Interviewer: The target is Immunity protein 63 domain-containing protein, with the sequence MIAQLKDLQKRKDLQEKIYEIGRIINAPRSWLIVLYQPVNDGSPYVSIQGEELFYTSSERGCEISRKPISSLDELMYFIFEGATSMMALDYELDNRVEGQDFRRIYFSKQIELMSKLSPQWGERCRKEIEEILSSSPYSS

The starting minibinder is MYYYRKRVIDLMARGYSSEEALDRALEELRERMRAAGAEVDEELEREFEELREELRERLRASSR

Predicted complex (target, then binder):
Amino acid sequence: MIAQLKDLQKRKDLQEKIYEIGRIINAPRSWLIVLYQPVNDGSPYVSIQGEELFYTSSERGCEISRKPISSLDELMYFIFEGATSMMALDYELDNRVEGQDFRRIYFSKQIELMSKLSPQWGERCRKEIEEILSSSPYSS
Amino acid sequence: MYYYRKRVIDLMARGYSSEEALDRALEELRERMRAAGAEVDEELEREFEELREELRERLRASSR
């Protein structure tokens, strides 16, 4: 499975799959690009270290973030969590309810978007949000 | 730009105000770069401040 991403055709196939999934929620394609080397804007990329994959960010050649990727599903989750997070913030900013904790609309929208892509991703996203709320409950 | 924006969003999601998140994410980025052996010189500081101001304006224009 991990060795598949050393093959350029497999990289192309993955990218097309991610674009197709992203169409379900109209995610901007520019937020769905799978990179395999760093770019100047700090966008994360897949680094391959032997049999391991890492979701990595770097700035001026210096690694500033690294997360292990255990499967292609995990990689896709990271990509869509990032994209839906940005889409959910844009949605909240456009639909803000004054005096309300912005996270009520933001989290609800992100869960909705992730659930449309995959019930399993939606459930995982909901559980991660519940964990945040347990230590930082809604303020209003 | 992606890393900084995402980190600001994540901090806000954890309960920080937008101003706190903008500042904390930037300091965190500085710390991570220094820990990785990079110098944070005047040019880079200016780029970081431009990133922060751009995102601040977006957050202000859409929700304030």

Designer: The structures and binding effects here, however plausible, are computed rather than measured.

Interviewer: Does predicted binding rise with tyrosine in place of the binder's Ile9 and alanine in place of Glu47?

Designer: No, it falls, and the candidate has no reliable placement on the target. Ile9 rests against target Leu89 and Tyr106, where a bulkier ring may not fit. Alanine cannot keep Glu47's salt bridge to target Arg60, but the two effects are inseparable here.

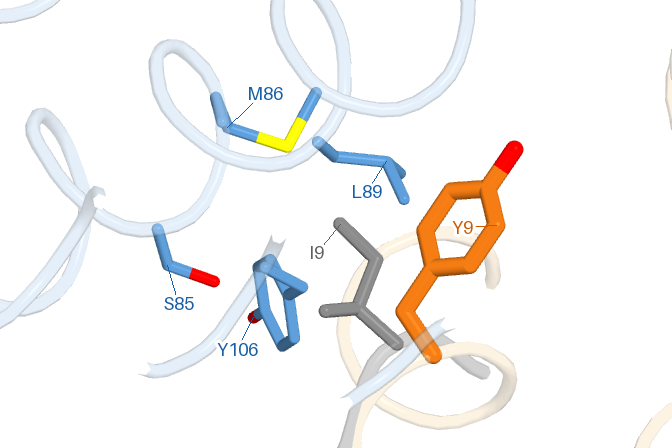
Tyrosine in place of Ile9 near target Leu89 and Tyr106, with the old side chain gray, the new one orange and target residues blue. Only one of the repeated predictions is pictured each time, with dashes for its possible hydrogen bonds; the text counts only contacts that most of the models share.

Interviewer: With tryptophan in place of Tyr3 and lysine in place of Arg32, is the binder predicted to attach better?

Designer: Yes, it attaches better in the model and becomes the running best. In the first helix, the larger ring trades target Ser57 and Ser65 for Gly42 while keeping Ile64. Lys32 also touches that isoleucine, here without arginine's hydrogen bond to its backbone. Tryptophan may cover this patch better, though neither mutation is isolated.

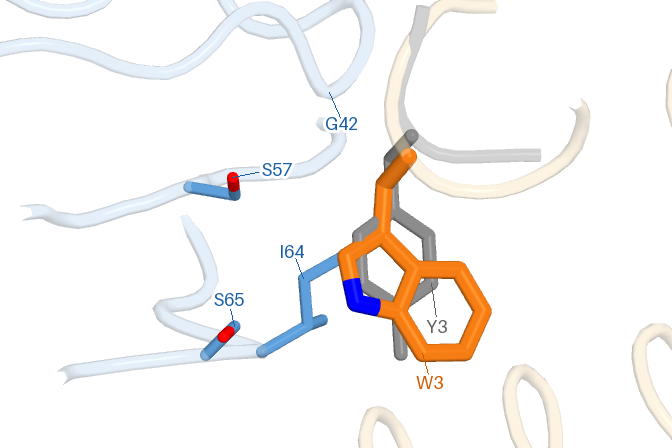
Tryptophan in place of Tyr3, with target Gly42, Ser57, Ile64 and Ser65.

Interviewer: Could serine in place of Met1 boost affinity?

Designer: Yes, the predicted boost is large, and serine is carried forward. Methionine only grazes target Asp41, Gly42 and Glu59, whereas serine hydrogen-bonds to Glu59. A small hydroxyl donor probably suits this acidic spot better than a greasy chain. The binder's Arg58 also gains contact with target Leu93.

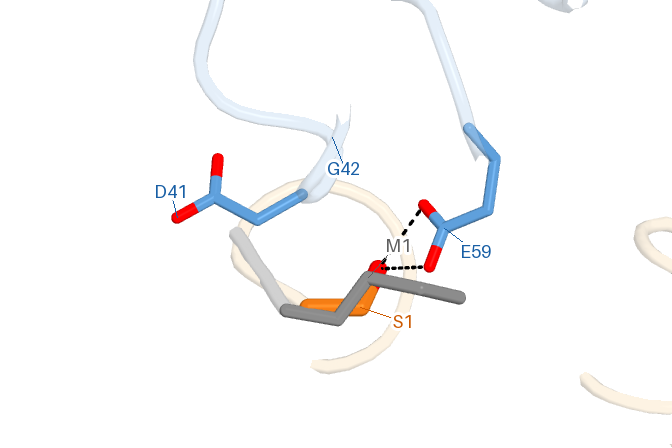
Serine in place of Met1, with target Asp41, Gly42 and Glu59.

Interviewer: If leucine in place of Met33 were the only difference from the running best, would predicted binding remain the same?

Designer: Yes, roughly, so methionine stays. In the second helix, leucine keeps target Glu59 and exchanges Arg60 and Cys62 for Ile64, while the binder's Ser62 loses target Leu93. It looks like an even trade between similar hydrophobic side chains.

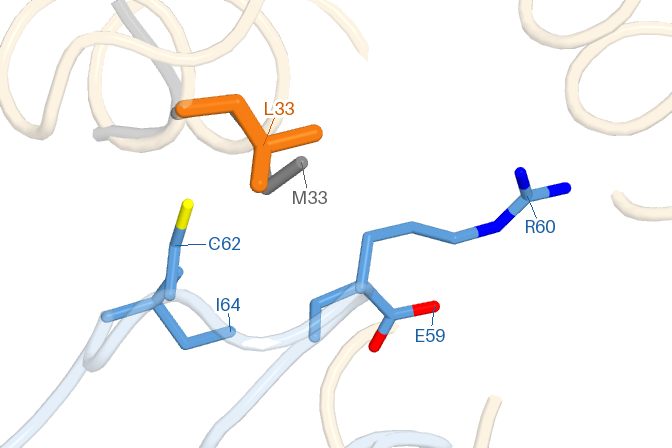
Leucine in place of Met33, with target Glu59, Arg60, Cys62 and Ile64.

Interviewer: Do aspartate in place of Ser1, glutamate in place of Tyr2, leucine in place of Arg14 and isoleucine in place of Leu59 make the modelled binder stickier?

Designer: No, it is predicted to be far less sticky. Asp1 puts negative charge beside target Glu59, and Glu2 loses the tyrosine's packing against target Pro44 and Met86. Leu14 keeps the old contacts, and position 59 remains peripheral. Repulsion and the missing ring are plausible causes.

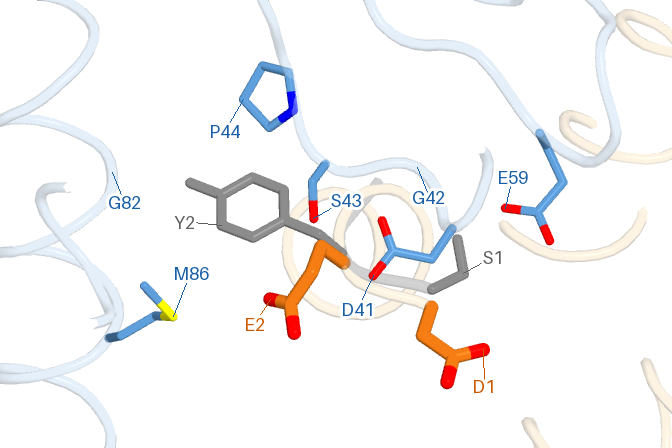
Aspartate in place of Ser1 and glutamate in place of Tyr2, with target Asp41, Pro44, Glu59 and Met86.

Interviewer: Does computed binding rise with leucine in place of Met33 and valine in place of Glu39?

Designer: No, it falls. Leu33 lies against target Glu59, Cys62 and Ile64, and loop position 39 has no lasting target contact either way. Since leucine alone is neutral, suspicion falls on valine, though the contacts don't explain why.

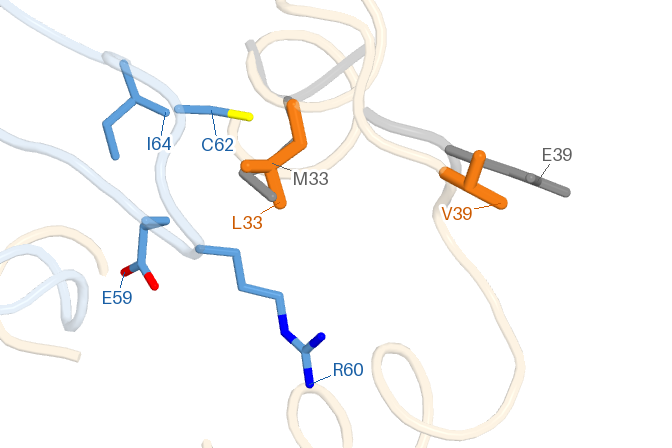
Leucine in place of Met33 and valine in place of Glu39, with target Glu59, Cys62 and Ile64.

Interviewer: Should the binder attach better with tryptophan in place of Ala13 and phenylalanine in place of Lys32?

Designer: No, it is predicted to attach far less well, with no dependable pose. Ala13 sits against target Phe107 and hydrogen-bonds through its backbone to target Arg103, probably leaving little room for tryptophan. Phenylalanine also cannot supply the hydrogen bond that Lys32 makes to target Ile64's backbone in the running best.

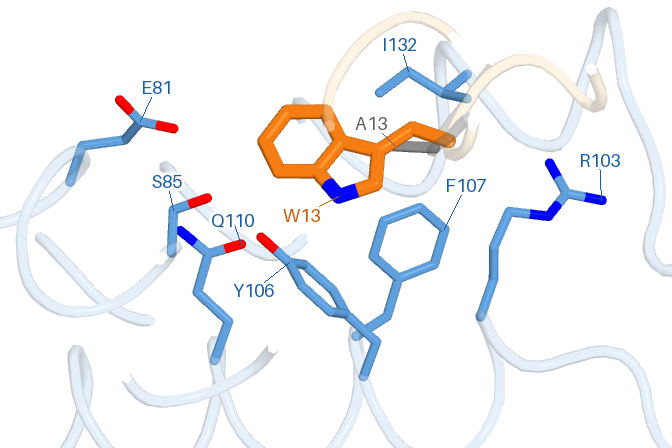
Tryptophan in place of Ala13, with target Arg103, Tyr106 and Phe107.

Interviewer: Could isoleucine in place of both Lys32 and Met33, tyrosine in place of Leu44 and glycine in place of Glu47 boost affinity?

Designer: No, they likely reduce it sharply. Ile32 loses that hydrogen bond, and Ile33 loses target Glu59 and Arg60, keeping only Cys62. Tyr44 still meets target Arg60, but Gly47 gives up the salt bridge to it. Glycine and beta-branched residues may also weaken the helices.

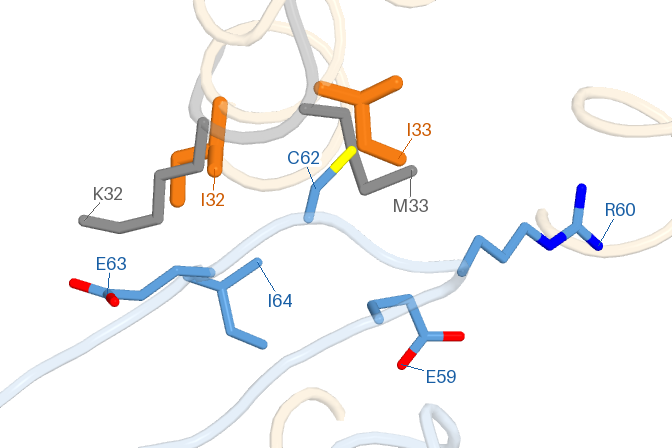
Isoleucine in place of Lys32 and Met33, with target Glu59, Arg60, Cys62 and Ile64.

Interviewer: With leucine in place of both Met33 and Phe48, glycine in place of Ala36 and methionine in place of Leu55, would predicted binding remain the same?

Designer: No, it would increase, and all four join the running best. Leu33 swaps target Arg60 for Ile64, Gly36 loosens contact with target Cys62, Met55 brushes target Leu89, and position 48 stays off the interface. These contacts don't explain the gain, especially as Leu33 alone is neutral. The binder's helices may settle together differently.

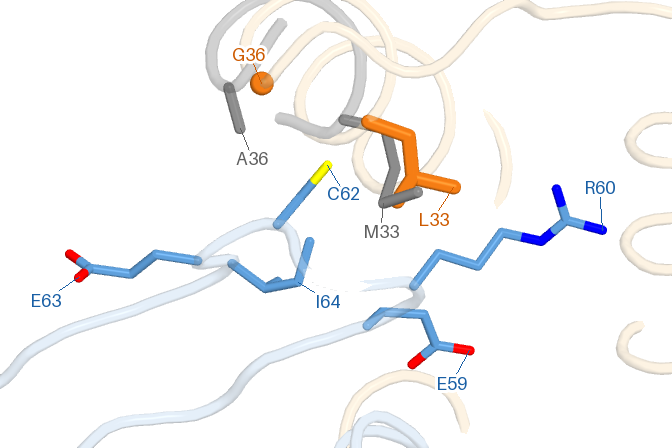
Leucine in place of Met33 and glycine in place of Ala36, with target Glu59, Cys62 and Ile64.

Interviewer: Do isoleucine in place of Met12 and histidine in place of Lys32 make the binder stickier in the model?

Designer: No, far less sticky, by prediction. Ile12 still meets target Phe102, and His32 touches target Ile64 without the hydrogen bond. Elsewhere, the binder's Trp3 loses a backbone hydrogen bond to target Gly42, and its Leu59 loses target Leu89. These less flexible replacements may shift the whole fit.

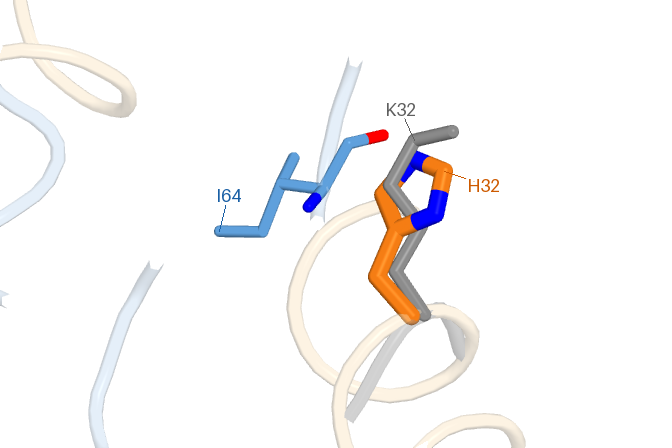
Histidine in place of Lys32, with target Ile64.

Interviewer: Does predicted binding rise with arginine in place of Tyr2, serine in place of both Lys6 and Arg14, and glutamate in place of Arg58?

Designer: No, it falls. Two salt bridges disappear, from Lys6 to target Glu81 and from Arg58 to target Asp90. Arg2 loses target Met86, and Ser14 loses target Ile132. Removing positive partners for the target's acids probably contributes.

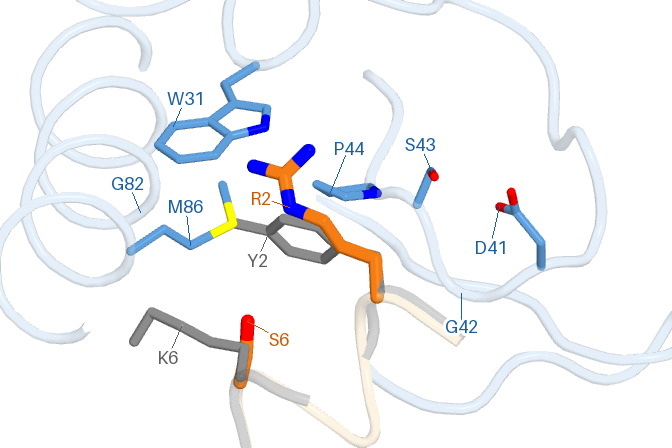
Arginine in place of Tyr2 and serine in place of Lys6, with target Asp41, Pro44, Gly82 and Met86.

Interviewer: Is attachment expected to improve with isoleucine in place of Glu47 and glutamine in place of Ala61?

Designer: No, it is predicted to be about as before, so neither is kept. Ile47 merely skims target Arg60, and position 61 skims target Leu93 either way. The lost salt bridge seems to matter little, perhaps because water competes for both charges.

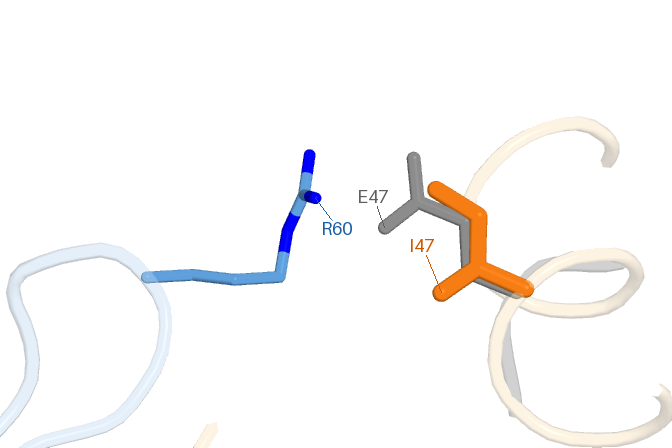
Isoleucine in place of Glu47, with target Arg60.

Interviewer: Could alanine in place of Glu43 and asparagine in place of Glu47 boost affinity?

Designer: No, it likely stays level, and the running best stands. Position 43 makes no sustained target contact, while Asn47 leans on target Arg60 without a charge pair. Again the bridge looks dispensable.

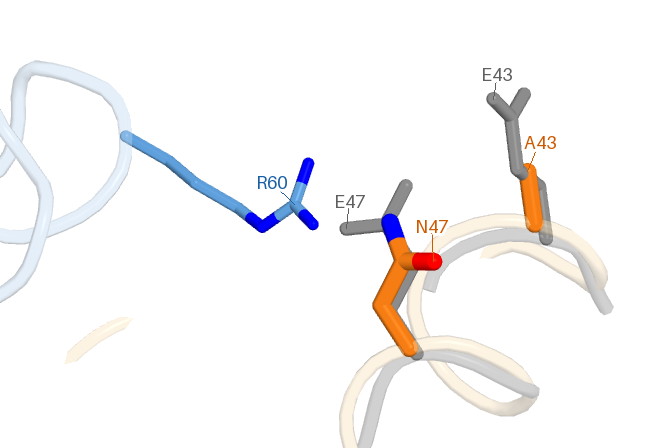
Asparagine in place of Glu47 and alanine in place of Glu43, with target Arg60.

Interviewer: If glutamine in place of Lys32 and phenylalanine in place of Leu51 were the only differences, would modelled binding remain the same?

Designer: Yes, approximately, so neither is adopted. Position 51 hardly reaches target Glu59 either way. Gln32 keeps the packing on target Ile64 but drops the hydrogen bond, so losing that bond seems insufficient to explain the earlier setbacks. A long, flexible chain may matter more.

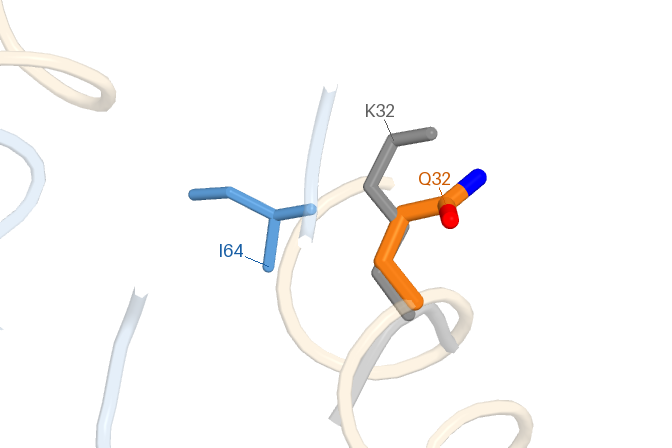
Glutamine in place of Lys32, with target Ile64.

Interviewer: Do arginine in place of Lys6, methionine in place of Leu29, asparagine in place of Lys32 and aspartate in place of Leu44 make it stickier?

Designer: No, the prediction is far less sticky. Arg6 keeps the bridge to target Glu81 but loses target Ser85. Met29 leaves target Ile64, Asn32 stops hydrogen-bonding to it, and Trp3 loses its bond to target Gly42. Asp44 gains a salt bridge to target Arg60, apparently too little to offset the lost contacts.

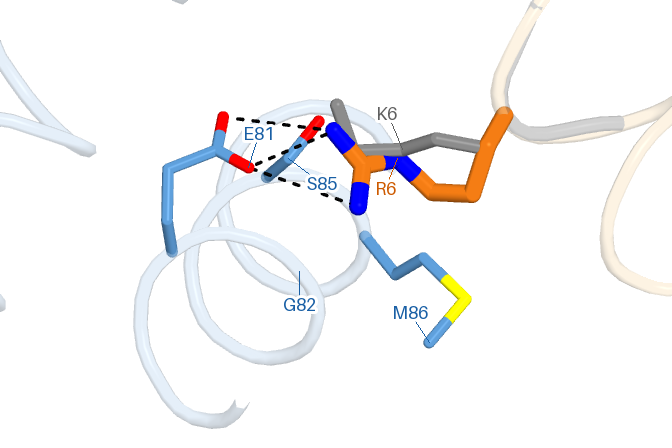
Arginine in place of Lys6, with target Glu81 and Ser85.

Interviewer: Does computed binding rise with glutamate in place of Arg14, alanine in place of Gly15, valine in place of Leu29 and methionine in place of Leu51?

Designer: No, it falls steeply, and no trustworthy pose emerges. In the running best, Arg14 touches target Ile132, and Leu29 touches target Glu59 and Ile64. Shorter replacements may loosen both sites, and alanine may strain the loop at Gly15, but the cause is uncertain.

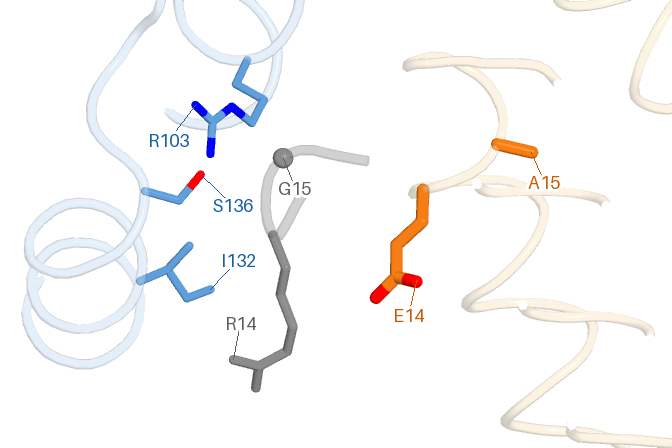
Glutamate in place of Arg14 and alanine in place of Gly15, overlaid on the earlier pose, with target Arg103, Ile132 and Ser136.

Interviewer: Which design is best overall?

Designer: The one carrying Ser1, Trp3, Lys32, Leu33, Gly36, Leu48 and Met55. It has a confidently modelled interface and is predicted to bind far better than the start.

Its sequence is SYWYRKRVIDLMARGYSSEEALDRALEELREKLRAGGAEVDEELERELEELREEMRERLRASSR

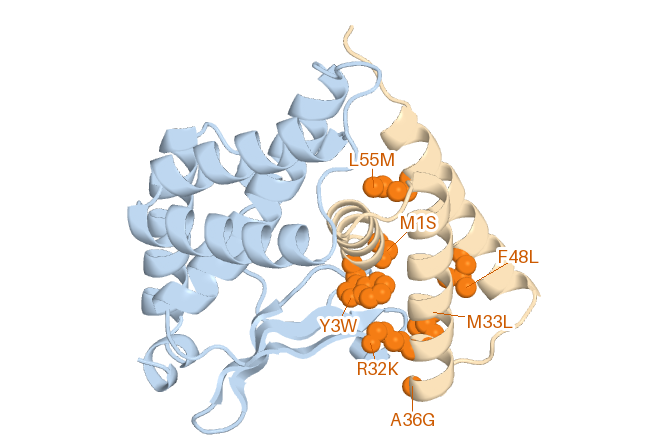
The final complex, with the target pale blue, the binder pale orange and side chains that differ from the start as orange spheres.

Interviewer: What does this target want from a binder?

Designer: The predictions most clearly favor a small hydrogen-bond donor at binder position 1, facing target Glu59. With less certainty, since those mutations come in groups, they favor aromatics at 2 and 3, against target Pro44, Met86 and Ile64. They also favor Ile9, Met12 and a small residue at 13 along the target's hydrophobic Leu89, Phe102, Tyr106 and Phe107.

Around target Ile64, they favor leucines at binder positions 29 and 33 and a long, flexible polar chain at 32. Positive residues at 6 and 58 complement target Glu81 and Asp90, while position 47 tolerates uncharged replacements. They suggest avoiding acids at the binder's first two positions, bulky rings at 9 and 13, and rings or short side chains at 32.